The antibody fragment (Fv) described here covered one helix and the adjoining loop and strand of a bacterial DUF4911 domain-containing protein.

Target: MTYSLYYQAEIPKQFGWYITAILRSHDHLAFDRTIDVQKNIFEFFISPDKEEEFLYFMQLMEQKGAALNVKKLPNRLKP

Starting Fv: VH: QVQLQESGPGLVAPSQSLSITCTVSGFSLSRHEVNWVRQPPGKGLEWLGMIKYNGNTFYNSALKSRLSISKDNSKSQVFLKMNSLHTDDTARYYCAREILRYLDYWGQGTTLTVSS VL: DIVLTQSPASLSASVGETVTITCRASGNIGNYLAWYQQKQGKSPQLLVYYADTLADGVPSRFSGSGSGTQYSLKINSLQPDDFGSYYCQHSNGSSLTFGGGTKLEIK

The predicted pose of the binder on its target:
Amino acid sequence: MTYSLYYQAEIPKQFGWYITAILRSHDHLAFDRTIDVQKNIFEFFISPDKEEEFLYFMQLMEQKGAALNVKKLPNRLKP
Amino acid sequence: QVQLQESGPGLVAPSQSLSITCTVSGFSLSRHEVNWVRQPPGKGLEWLGMIKYNGNTFYNSALKSRLSISKDNSKSQVFLKMNSLHTDDTARYYCAREILRYLDYWGQGTTLTVSS
Amino acid sequence: DIVLTQSPASLSASVGETVTITCRASGNIGNYLAWYQQKQGKSPQLLVYYADTLADGVPSRFSGSGSGTQYSLKINSLQPDDFGSYYCQHSNGSSLTFGGGTKLEIK
């Protein structure tokens, strides 16, 4: 499984555990980690096959205020 | 591959009703949202309304009394209905997928002409 | 309801020039602003979302900026393919609106 797609989002501190728990319960939906603890910026690595499911999840999170400014960016680990 | 395709009557008389179908592929209507947008000849884009993944609808307040949006998730179709047409409703009508409050994929549009 | 005011309404420029199109919101929209390009006879295409993030496949000579009520789309080194109409857009999740558009023409 290739995690070639890359996203970032702000995840308010009270929701970090919730986002991580959901991602872990959906086998290989995304790998996530915090890249800016002070601003609560998370990065997400997604397989192309899972992008639609990931976007559905992130849209639900955005609607509940658990994710903000969800952005697709060039993968920083891929030249 | 995400695609949206509009189909409609092309030509309709004033005072009658419009029905346009948006057929989608590459995504599920039970998970994603679709918006309707129109563009009169030579003019800008005008939002008509949206249907959410759960079936809730929202409309342009100026047109709300004449609009109805519905969908059939199993057929991958979204429907736009507009009553009491007048010549000002002549436009190209688009359906577009909404992700995170933005319209990332658009259909090619279908032209409606309202003329006697 | 949020009203988006684009300026200028039309703009003439030469290939190689840099242009800036602005979009002013009637209230704070919190970065929920997108830019679309529409070439003549074609459907609109998403260029920028969340004020400053390029959509997939959009060249880096496009850039979005702004916050609060003031937003801009900048196009560096205009190419022949960049001529057409540009629209800003905002949504709060239950309502969506477009700016009036900016027509970018070759000089």

All structures and binding effects are modeled estimates, and none has been checked by experiment. Numbering runs sequentially along each chain, and residues without a heavy-chain or light-chain label belong to the target. Each variant was compared with the parent, the best design up to that point.

The first variant was heavy-chain Y102→R in CDR-H3, where the tyrosine's contacts were unknown because the starting Fv could not be placed reliably. Predicted binding was much stronger, and this became the parent. The arginine hydrogen-bonded to the backbone of V70, and its long reach may have helped fix the pose.

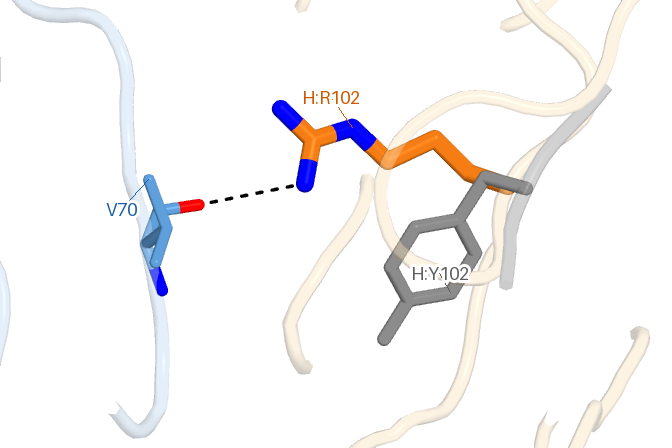
Heavy-chain Y102→R beside V70, with old side chains gray, new ones orange and target residues blue. Throughout, dashed lines are the polar contacts of just the one model drawn; the text goes by what most predictions agree on, which may be fewer bonds.

Next came heavy-chain F27→W + L100→A. The phenylalanine only grazed E52, while the leucine lay against M58, Q59, E62 and V70 and made a backbone hydrogen bond to Q59. The calculation strongly disfavored the pair, and no dependable pose remained. Losing a leucine that spanned helix and loop was the likelier cause, though the bulky tryptophan may have contributed.

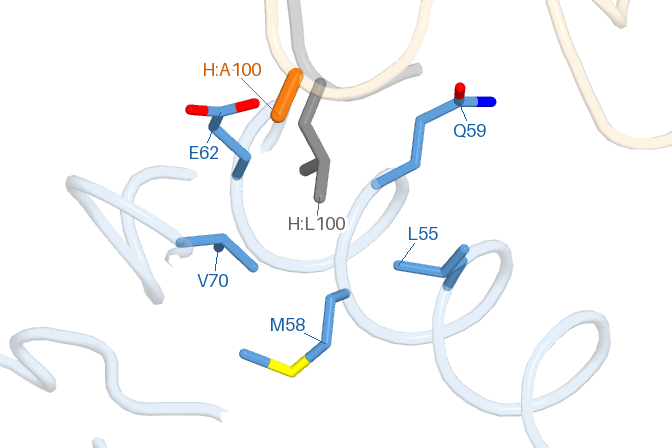
Heavy-chain L100→A with L55, M58, Q59, E62 and V70.

Heavy-chain R101→K + light-chain Y50→R replaced an arginine salt-bridged to E62 and a CDR-L2 tyrosine that hydrogen-bonded to E62 and covered N69, V70 and K71. This was predicted to impair binding. The lysine hardly reached E62, the new arginine held only N69, and heavy-chain R102 lost its bond to V70. A positive charge may have been a poor substitute for a flat ring beside K71.

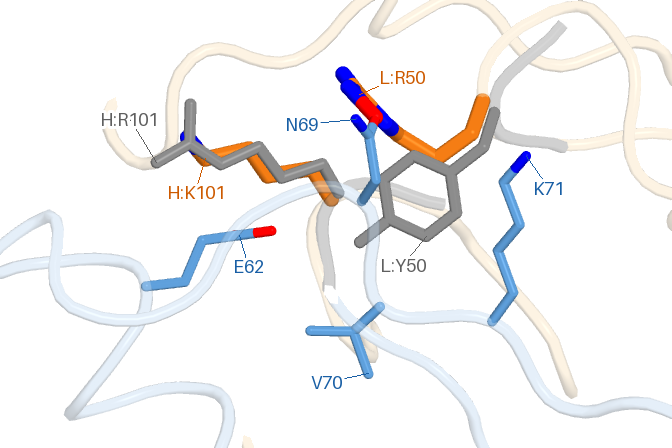
Light-chain Y50→R + heavy-chain R101→K with E62, N69, V70 and K71.

Heavy-chain R31→H + R101→I changed a CDR-H1 arginine resting on Y56 and, again, the partner of E62. Predicted binding was about the same, so the parent stayed. The histidine still met Y56, but the isoleucine could form no salt bridge, which suggested that the one to E62 was dispensable.

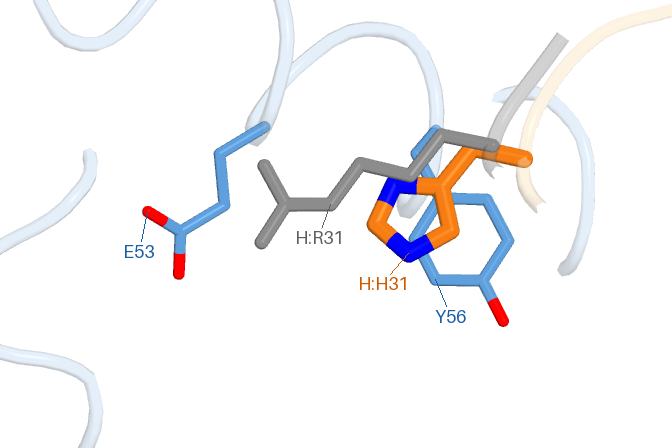
Heavy-chain R31→H near E53 and Y56.

In heavy-chain Y53→T + light-chain G30→D, the CDR-H2 tyrosine had leaned on Y56 and L60, and the glycine had brushed N69. The calculation showed no real preference. Threonine lost touch with the target and aspartate stayed marginal, though new contacts from heavy-chain E33 to Q63 and heavy-chain I99 to Q59 may have compensated.

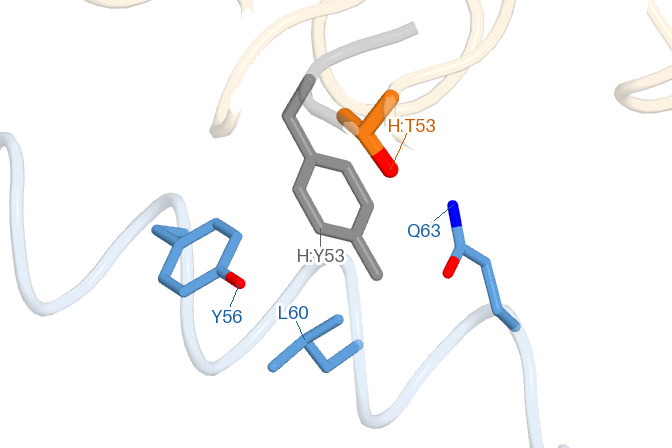
Heavy-chain Y53→T with Y56, L60 and Q63.

Heavy-chain Y53→H altered that contact with Y56 and L60 on its own. Predicted binding held level. The smaller ring kept Y56 and gave up L60, which apparently mattered little.

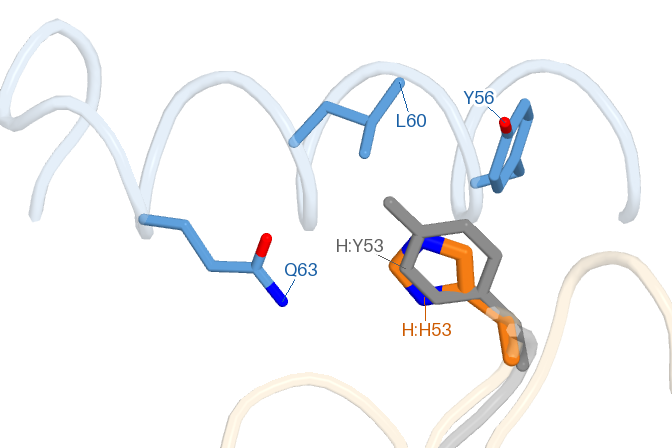
Heavy-chain Y53→H with Y56, L60 and Q63.

Heavy-chain H32→F + light-chain N92→S involved a histidine that hydrogen-bonded to E52 and touched L55 and Y56, and an asparagine with no lasting target contact. The pair was predicted to boost binding and became the parent. Phenylalanine settled against E52 and L55, while the serine stayed clear of the target. E52 traded its salt bridge with heavy-chain R97 for one with heavy-chain R31 and gained a bond to the backbone of heavy-chain S28. That rearrangement may explain the gain, but neither mutation was tried alone.

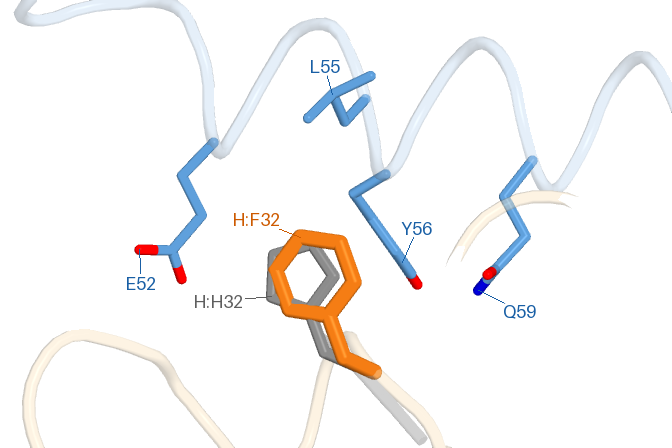
Heavy-chain H32→F with E52, L55, Y56 and Q59.

Light-chain Y49→F + T53→S trimmed two residues lying against K71, of which the framework tyrosine also hydrogen-bonded to the backbone of K72. Predicted binding was weaker. Phenylalanine retained K71 but lacked the hydroxyl for K72, serine scarcely reached the target, and heavy-chain R31 lost its salt bridge to E52. The hold on the strand had probably loosened.

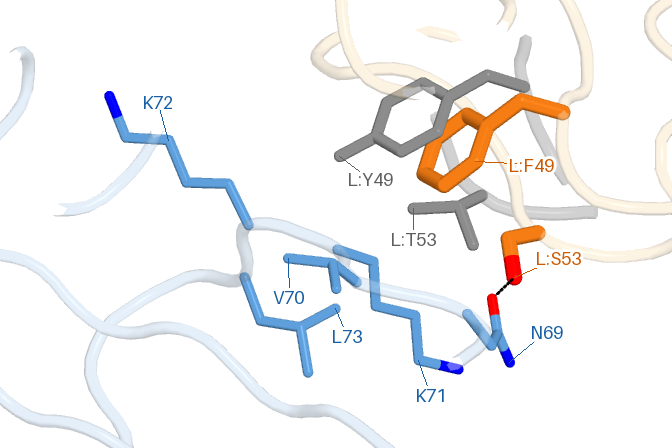
Light-chain Y49→F + T53→S along N69, V70, K71, K72 and L73.

Heavy-chain F32→A + E33→Y removed the ring on E52 and L55 and a glutamate hydrogen-bonded to Q59. The variant was neither favored nor disfavored by the calculation. Alanine made no persistent contact, but the tyrosine lay on Q59 and bonded to Q63, so one ring may have made up for the other.

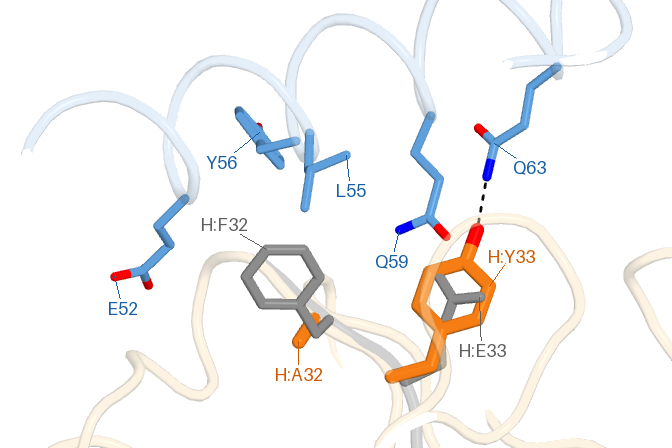
Heavy-chain F32→A + E33→Y with E52, L55, Y56, Q59 and Q63.

Heavy-chain R101→Y + light-chain Y32→F changed two partners of E62, one salt-bridged and one hydrogen-bonded. Predicted binding stayed much as before. The phenylalanine disengaged while the new tyrosine packed against E62 and bonded to it, suggesting that a neutral donor could serve there.

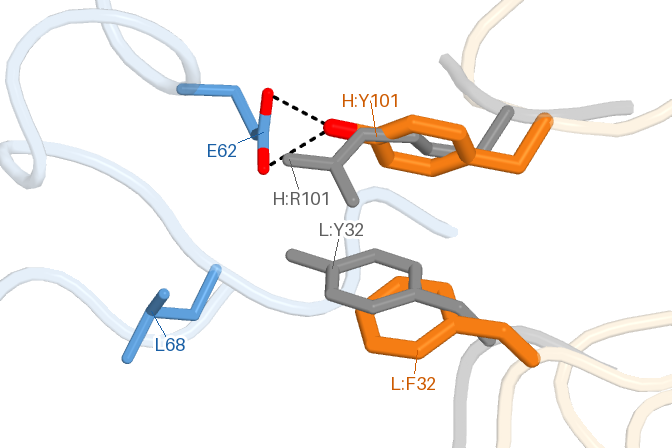
Heavy-chain R101→Y + light-chain Y32→F near E62 and L68.

With heavy-chain I99→V + light-chain G93→R, the isoleucine had touched L55 and Q59, and the CDR-L3 glycine had no stable contact. The result was a better predicted binder and the new parent. Valine kept only L55, while arginine reached the backbone of E62 and lay against Q63. That added hold on the helix was a plausible reason, although the valine's share could not be separated.

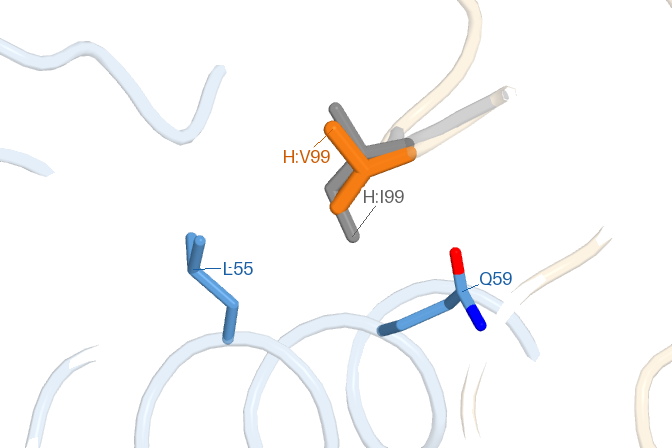
Heavy-chain I99→V beside L55 and Q59.

Heavy-chain E33→N + Y53→H replaced a glutamate now just skimming Q59 and Q63, and the tyrosine on Y56 and L60. Predicted binding was essentially unchanged. Asparagine remained peripheral, and histidine exchanged the packing for a hydrogen bond to Q63, perhaps an even trade.

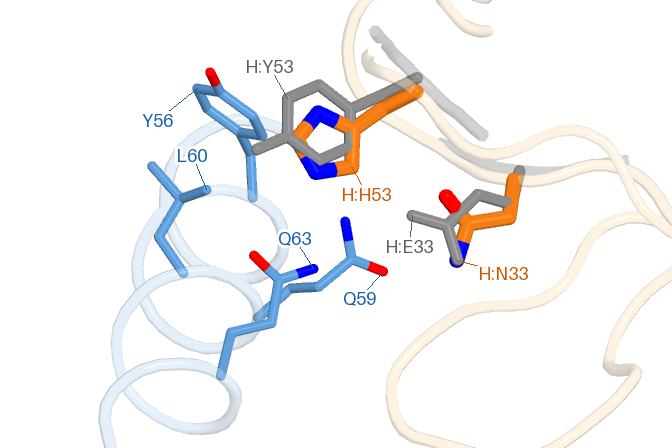
Heavy-chain Y53→H + E33→N with Y56, Q59, L60 and Q63.

Heavy-chain V99→Q + light-chain Y49→Q put glutamines in place of the valine on L55 and the tyrosine engaging K71 and K72. This was predicted to diminish binding sharply. Heavy-chain Q99 still touched L55, and light-chain Q49 kept the K72 bond but not the K71 packing. Neighbors also let go of E52, Y56 and V70. Either the missing ring or a polar group against a leucine could have been responsible.

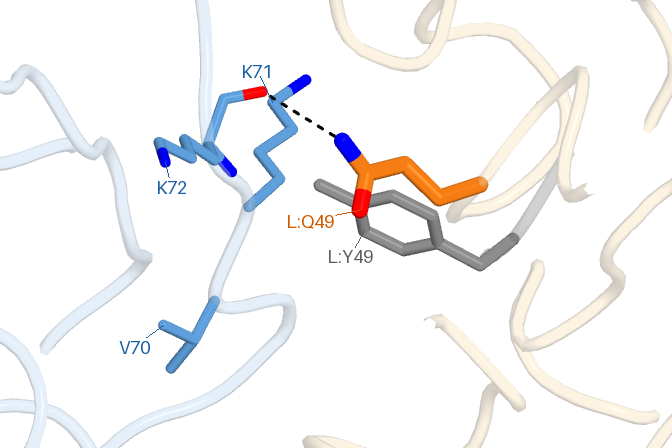
Light-chain Y49→Q with V70, K71 and K72.

Heavy-chain Y53→H + light-chain Y32→K paired the tyrosine on Y56 and L60 with one that, in this parent, only grazed E62 and L68. The calculation put it on a par with the parent. Both replacements made only faint contact, consistent with tolerant positions.

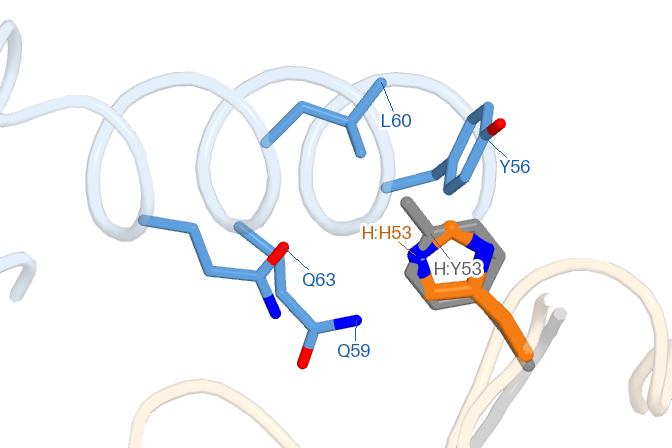
Heavy-chain Y53→H with Y56, Q59, L60 and Q63.

In heavy-chain E33→N + F58→Y, the glutamate had been at the fringe of Q59 and Q63, and the phenylalanine off the interface. Predicted binding was similar. Asparagine brushed Q59 and tyrosine found no partner, so there was probably little to gain or lose.

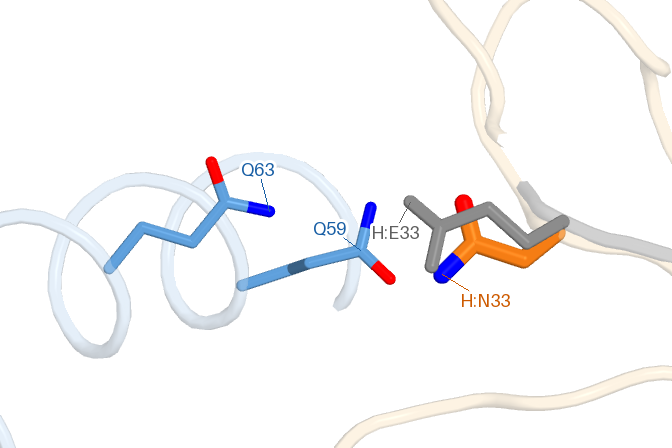
Heavy-chain E33→N near Q59 and Q63.

Light-chain Y32→W + Y50→F changed the tyrosine skirting E62 and L68 and the one covering N69, V70 and K71. It was a poorer predicted binder. Tryptophan packed against E62, but phenylalanine kept only N69, and heavy-chain R31 lost its backbone bond to Q59. As with the earlier arginine at light-chain 50, losing V70 and K71 seemed the likely cost, though crowding by tryptophan was also possible.

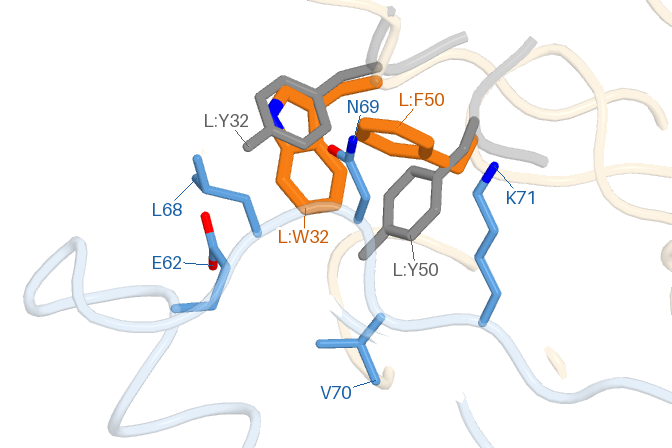
Light-chain Y50→F + Y32→W with E62, L68, N69, V70 and K71.

Light-chain Y32→K alone replaced the ring at the edge of E62 and L68. Predicted binding did not appreciably shift. Despite its opposite charge, the lysine formed no salt bridge with E62 and only brushed it.

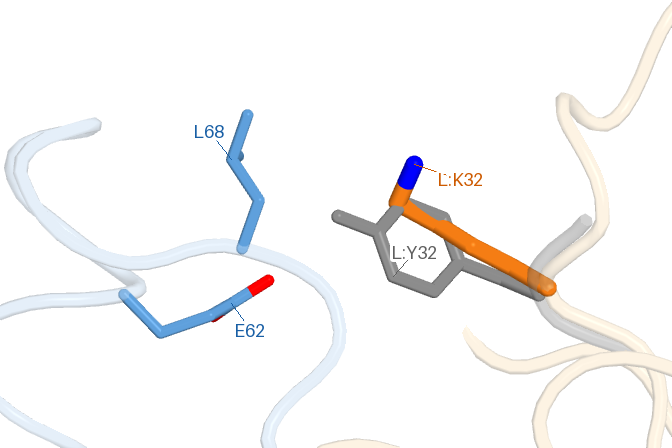
Light-chain Y32→K near E62 and L68.

The best design carried heavy-chain H32→F + I99→V + Y102→R and light-chain N92→S + G93→R. It was a far better predicted binder than the start, with a moderately confident interface.

Final Fv: VH: QVQLQESGPGLVAPSQSLSITCTVSGFSLSRFEVNWVRQPPGKGLEWLGMIKYNGNTFYNSALKSRLSISKDNSKSQVFLKMNSLHTDDTARYYCAREVLRRLDYWGQGTTLTVSS VL: DIVLTQSPASLSASVGETVTITCRASGNIGNYLAWYQQKQGKSPQLLVYYADTLADGVPSRFSGSGSGTQYSLKINSLQPDDFGSYYCQHSSRSSLTFGGGTKLEIK

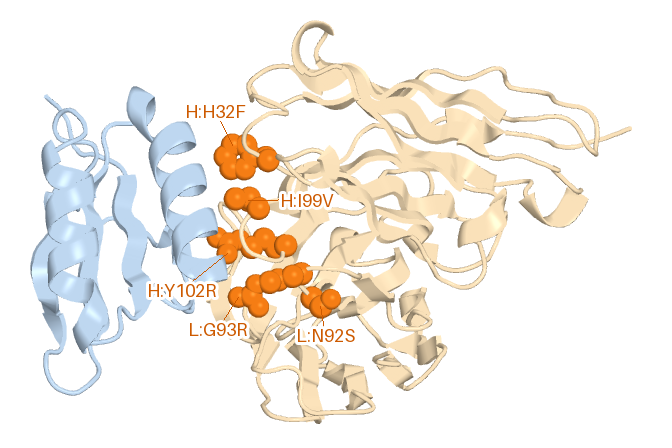
The final complex, with the target pale blue, the Fv pale orange and side chains that differ from the start as orange spheres.

On the helix, the predictions favored nonpolar side chains: leucine at heavy-chain 100, reaching from Q59 and E62 across to V70, and valine and phenylalanine at heavy-chain 99 and 32 against L55, with heavy-chain R31 pairing with E52. They also favored arginines that reached exposed backbone, at heavy-chain 102 for V70 and light-chain 93 for E62, with only the former tested alone. On the loop and strand they preferred tyrosines at light-chain 49 and 50 around K71, supported by light-chain T53, while light-chain D52 and D56 matched the charges of K71 and K72.

Heavy-chain 33, 53 and 101 and light-chain 32 tolerated several side chains. The changes to avoid, all judged from paired mutations, were shrinking heavy-chain L100, putting a polar residue at heavy-chain 99, and replacing either light-chain tyrosine beside K71, even with phenylalanine.